Editing a nanobody against a bacterial macro domain protein

The target is a bacterial macro domain protein, possibly one domain of a longer chain: MAFSIVHGDIVTMDTDAIVNAANSQLLAGSGVCGAIFRAAGERAGELQAECLAKAPCPTGQSVLTDSYGLKAKYIIHTVGPVWQGGTQGEKDLLYSCYRTALDLAADAQCKSIAFPLISAGIFGYPKEEALAVARQAVTDFLAQGDMDVRLVLYP

The starting nanobody (VHH) is: EVQLVESGGGVVQPGGSLRLSCAASGFKLDDDNMYWYRQAAGIERELIATILFGDVPAYVDSVKGRFTISRDNSENTMYLQMNSLRAEDTGLYYCARADDDEPFELYWGQGTLVTVSS

Modelled complex:
């Protein structure tokens, strides 16, 4: 399977799973998270209710929910680190976001998954370093697994 | 300046009802996501209800069917109608909103106390 980088809107992806850049309380928020909840439309309340049943989600961890009407079958909510200069374990936490999300997708028998660039926006993770972590985590997973992985960069 | 002020708490018997209010100032509720939390003694604050864009509600299982969240944009106020109250509903109730200018963080009111006892 392949790893590719694309530009676009993650909520429109037709992969089996899409990844939400979530907060630890799994609440509807802004950015990618807000776009995902808005895309669920009238079913956003059902999405929020499943998230509440699975919260909290610690930084570096992921949970899986139904998509509630998006093209993808599942949403995988992952909680990225807030950048604090690189000395607080941020790299390992960011790596764990990708690995736990990929593991959940594989466990749900997904053949494809789309990720945002986790932590690179308001959370402040330097973009080039965040991209390097994403590449490493996906490469490590693909060495022993099979998945079509897209990294979706917002234009 | 953004402010949230809760009111409507009090002492009520099991099976009773209360309506909590959260008056907002410094912003319009409109389509903002808003939240109700409660905090019982010795326990961390727990989310119990949220109202999303388009007035879409969501509830935790422990209050579903008993509590109703709503908002009135003409009064810039969010409400929590609490029915069939139980002793375990006792606690300090807070409304909250997300801070628009920061990573996801909640902006809190000061809380209103609900006591359910015979």

The site spans helices and loops. On the helical side, the binder's CDR2 and nearby framework cover target Phe37, Arg38, Ala44, Gly45, Gln48 and Leu52. Among the loops, CDR1 meets target Leu27 and Ala28, while CDR3 reaches Asn23, Leu27, Ile122 and Phe123. Numbering is sequential along each chain, with no antibody scheme. All structures and binding effects here are computed, not measured.

Each candidate is compared with the baseline, the best design so far.

Candidate 1, N33F+A58L, ranks far worse than the start. Binder Asn33 in CDR1 only grazes target Ala28 and Gly29, while Ala58 in CDR2 rests against target Gly45 and Gln48. The variant has no reliable pose, so crowding of the helix by leucine is only a guess.

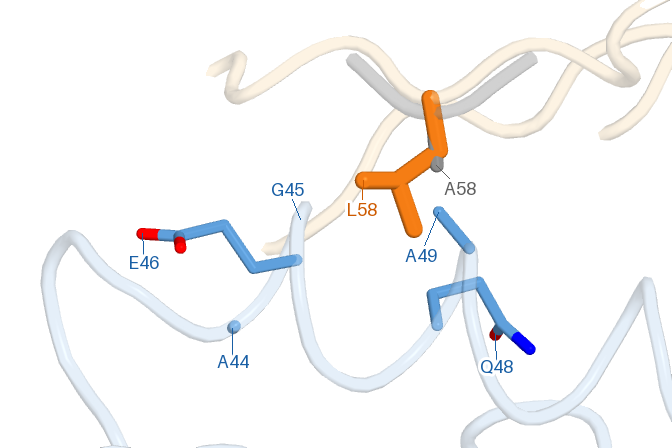
A58L is overlaid on the earlier pose near target Gly45 and Gln48, with the old side chain gray, the new one orange and target residues blue. In every panel, a dashed line is a polar contact in that particular model; the discussion ignores those that don't recur across predictions.

Candidate 2, P57M+F104V, is predicted to be damaging. Binder Pro57 in CDR2 brushes target Gly45, and Phe104 in CDR3 lies against target Asn23 and Leu27. Valine may be too short to reach that loop, but this variant cannot be placed confidently either.

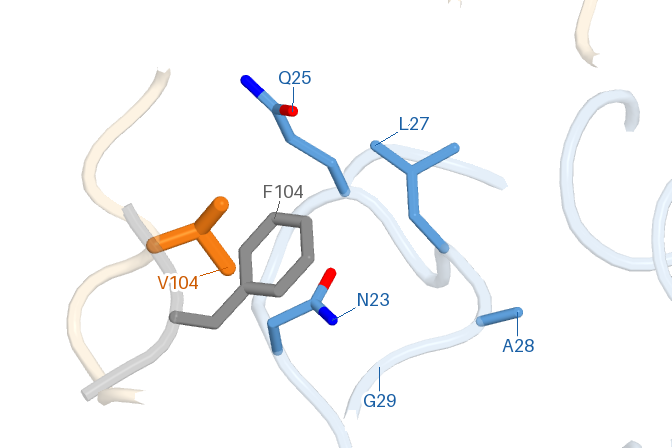
F104V is overlaid on the earlier pose beside target Asn23 and Leu27.

For candidate 3, Y35M+F53Y, the predicted effect is negative. Binder Tyr35 in CDR1 packs against target Leu27 and hydrogen-bonds to the Ala28 backbone; methionine does neither. In CDR2, Phe53 covers target Phe37, Arg38 and Ala44, whereas tyrosine keeps only Arg38. Binder Pro103 also loses target Phe123. Either edit could be responsible.

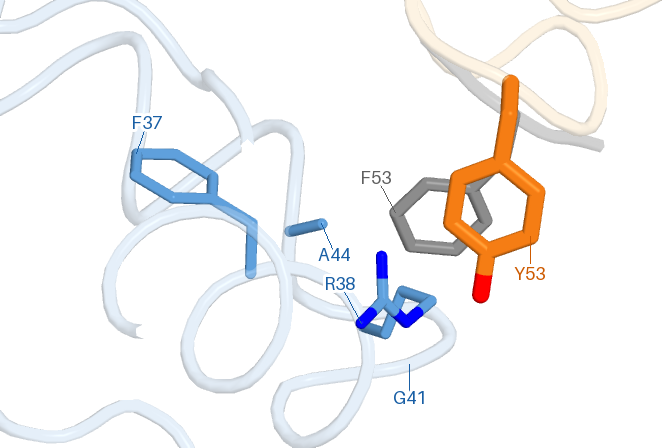
F53Y is shown with target Phe37, Arg38 and Ala44.

Candidate 4, N33F+Y35N, ranks worse. The new Phe33 reaches target Ala28, Gly34, Phe37 and Arg38, though in a different pose. Binder Asn35 keeps the backbone hydrogen bond but gives up target Leu27, suggesting that the bond alone may not replace the tyrosine.

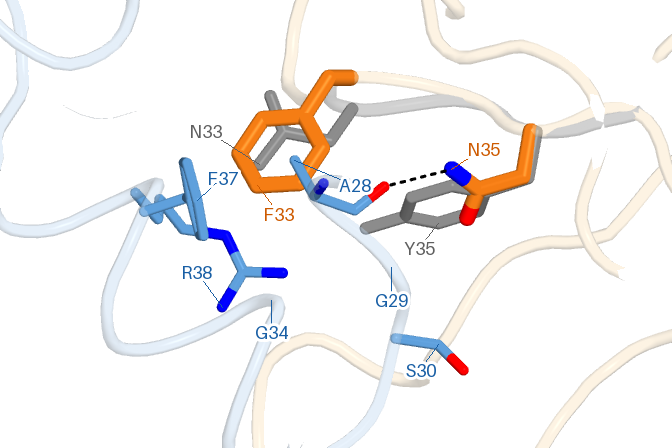
N33F+Y35N is shown near target Ala28, Phe37 and Arg38, with the old binder overlaid on the new pose.

Candidate 5, F104E+L106F, is predicted to be advantageous. In CDR3, Glu104 keeps the contact with target Asn23, trades Leu27 for Phe123, and hydrogen-bonds to the backbone and side chain of Ser24. Binder Leu106 only skims target Gln25, but Phe106 takes up Leu27. The pair plausibly divides the work, with a carboxylate for the polar groups and a ring for the leucine. Both edits enter the baseline.

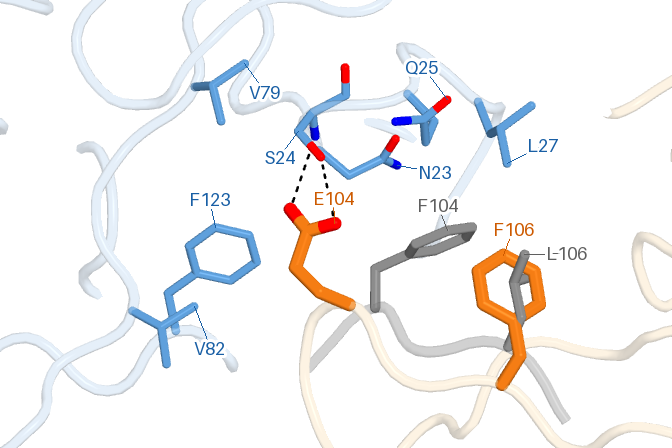
F104E+L106F is shown with target Asn23, Ser24, Leu27 and Phe123.

Candidate 6, Y35F+Y59E, is less likely to bind, by the model. Binder Phe35 still meets target Leu27 but lacks the hydroxyl that bonds to the Ala28 backbone. In CDR2, Glu59 loses the tyrosine's faint contact with target Leu52. The missing hydrogen bond is a reasonable suspect, although the added charge may also matter.

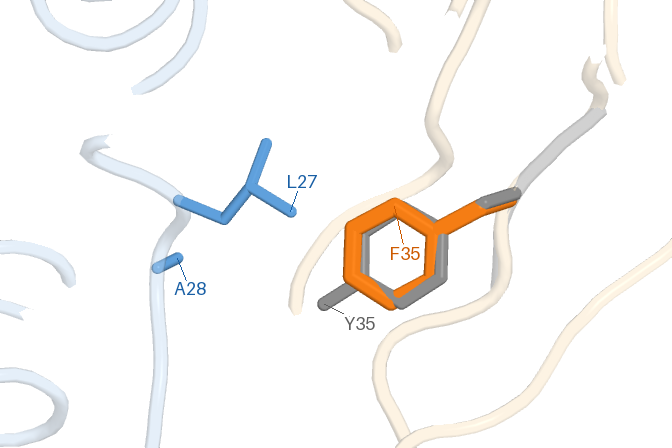
Y35F is shown beside target Leu27 and Ala28.

Candidate 7, D32Y+V56I, is predicted to be tolerated, ranking about level. Binder position 32 in CDR1 makes no lasting contact with either side chain. In CDR2, Val56 skirts target Ala44 and Gly45, while isoleucine settles against Glu42 and Ala44. Binder Pro103 also picks up target Ile122. The extra packing brings no net gain, so the baseline stays.

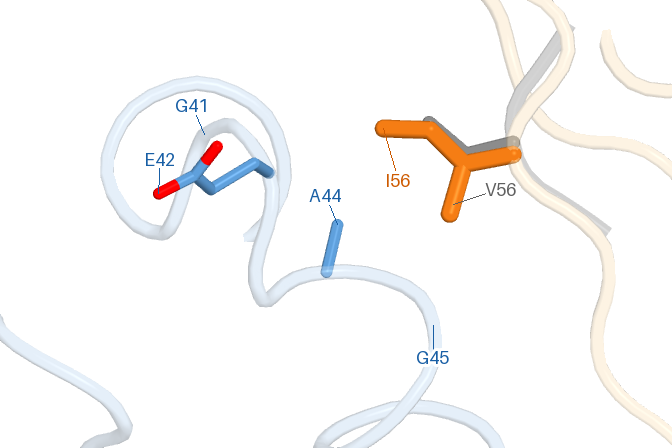
V56I is shown with target Glu42, Ala44 and Gly45.

With candidate 8, N33W+A58V, the predicted effect is negative. In this baseline, binder Asn33 hydrogen-bonds to the target Ala28 backbone. Tryptophan keeps that bond and adds packing against Ala28, Gly29, Gly34 and Arg38. However, binder position 58 shifts from target Gln48 to Gly45 and Ala49, and binder Thr50 loses Gln48 too. The added bulk may unseat CDR2 from the helix.

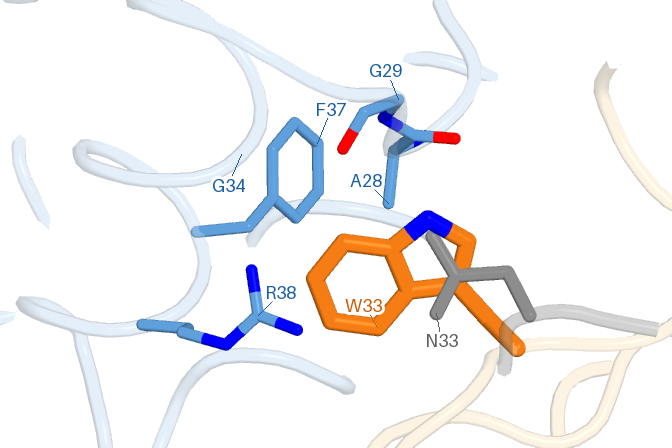
N33W is shown with target Ala28, Gly29, Gly34 and Arg38.

Candidate 9, D32Y+D101S, ranks worse. Binder position 32 still has no stable partner, and Ser101 in CDR3 is as marginal against target Ile122 as the aspartate it replaces. The contacts do not explain this result.

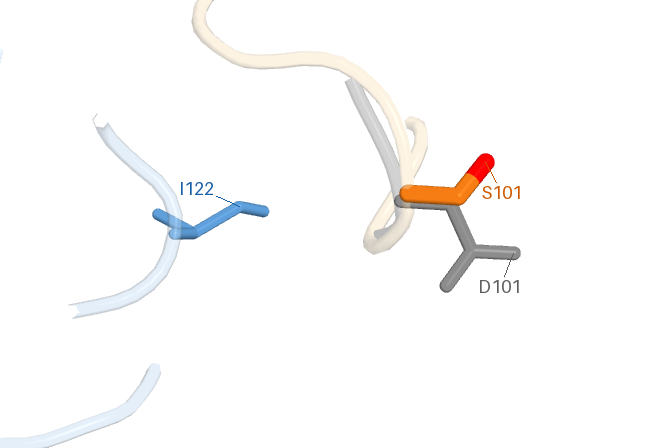
D101S is shown near target Ile122.

Candidate 10, F53H+P103L, is predicted to be damaging. Binder His53 retains target Phe37 and Arg38 but drops Ala44. Binder Pro103 sits against target Val82 and Phe123, while leucine holds only Phe123. Nearby, binder Glu104 loses target Phe123, and binder Phe106 loses target Leu27. Proline's rigidity may hold CDR3 in shape, and histidine may be too polar for its patch.

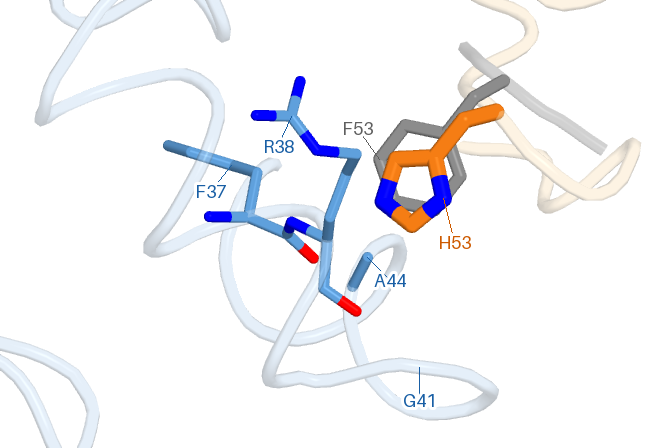
F53H is shown with target Phe37, Arg38 and Ala44.

Candidate 11, Y59S+F106Y, is less likely to bind, according to the model. Binder Ser59 stays peripheral, near target Ala49 and Leu52. Binder Tyr106 covers target Leu27 as phenylalanine does, and the binder's own Leu52 even gains target Ala28. Nothing in these contacts clearly accounts for the decline.

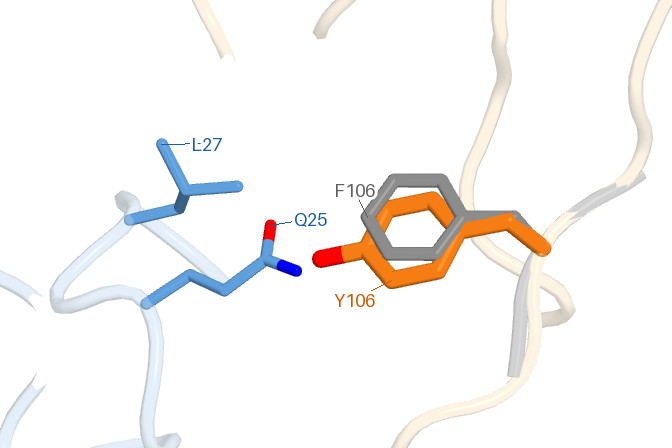
F106Y is shown beside target Gln25 and Leu27.

Candidate 12, L52V+E104N, ranks far worse. Binder position 52 in CDR2 exchanges target Ala44 for Ala28 and Gln48. Binder Asn104 loses the hydrogen bonds to target Ser24 and the packing against Phe123, and only grazes Asn23, Ser24 and Val82. A shorter, neutral side chain probably cannot do the glutamate's job, though the valine may share the blame.

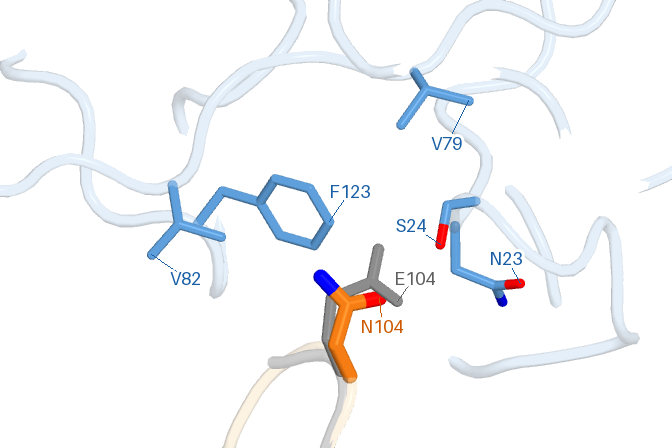
E104N is shown with target Asn23, Ser24, Val82 and Phe123.

For candidate 13, Y35G+A58L, the predicted effect is strongly negative. Glycine removes the binder side chain that engages target Leu27 and Ala28, and leucine adds bulk beside target Gln48. No dependable pose emerges. That is true of both candidates carrying A58L, which hints at limited room there without isolating the edit.

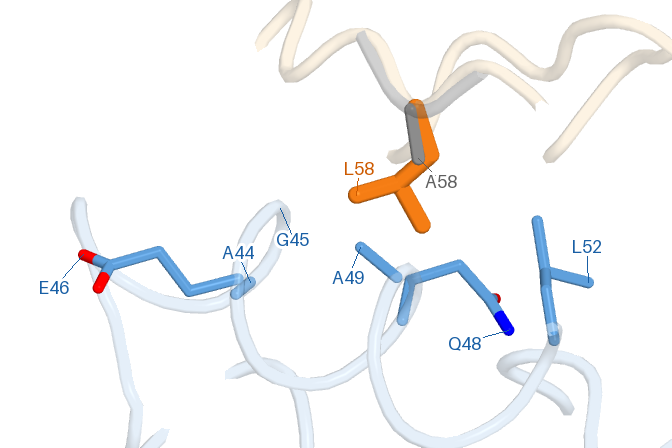
A58L is overlaid on the earlier pose near target Gly45, Gln48 and Ala49.

Candidate 14, K28T+A98M, ranks better. Binder position 28 in CDR1 has no persistent contact before or after. Neither does Ala98 in CDR3, but methionine extends to target Leu27. Its flexible, nonpolar chain plausibly fills space around that leucine, though an indirect contribution from the threonine cannot be excluded. Both edits are carried forward.

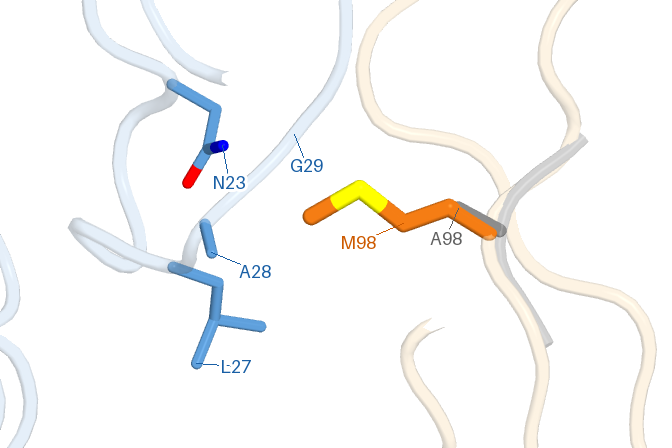
A98M is shown with target Leu27, Ala28 and Gly29.

Candidate 15, L52M+V56I, is more likely to bind, by the model. Where binder Leu52 packs only against target Ala44, methionine spans Ala28, Phe37, Ala44 and Gln48, bridging the loop and the helical side. Binder Ile56 firms up the valine's glancing contact with target Ala44. Since V56I brings no net gain in candidate 7, methionine may matter more, but neither edit is tested alone. Both are kept.

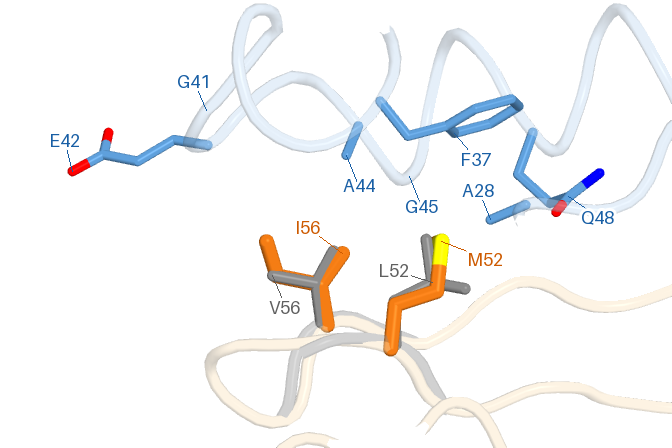
L52M+V56I is shown with target Ala28, Phe37, Ala44 and Gln48.

The best design overall carries K28T+L52M+V56I+A98M+F104E+L106F. It ranks far better than the start, and its interface is predicted with confidence. Its sequence is: EVQLVESGGGVVQPGGSLRLSCAASGFTLDDDNMYWYRQAAGIERELIATIMFGDIPAYVDSVKGRFTISRDNSENTMYLQMNSLRAEDTGLYYCARMDDDEPEEFYWGQGTLVTVSS

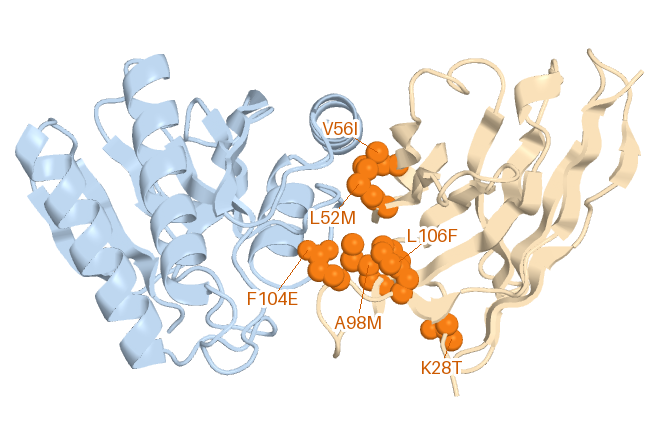
The whole final complex is shown with the target pale blue, the binder pale orange and side chains that differ from the start as orange spheres.

For this target, the predictions favor surrounding its Leu27 with nonpolar surface, supplied here by binder Tyr35, Met98 and Phe106. They also favor hydrogen-bond partners for the same target loop: binder Asn33 and the Tyr35 hydroxyl for the Ala28 backbone, and a long acceptor, binder Glu104, for Ser24. On the helical side, the preferred binder residues are a flexible Met52 and an aromatic Phe53 against target Phe37 and Ala44, with Ile56 alongside. Small binder residues, Thr50 and Ala58, meet target Gln48, framework Leu47 covers target Leu52, and a rigid binder Pro103 faces target Val82, Ile122 and Phe123.

Because the edits come in pairs, advice on any single position is an inference. With that caution, the predictions argue against bulky binder residues at 33 and 58, replacing Tyr35 or Pro103, more polar rings at 53 and 106, and short side chains at 104. They favor added packing that leaves the loop hydrogen bonds and the fit against the helices intact.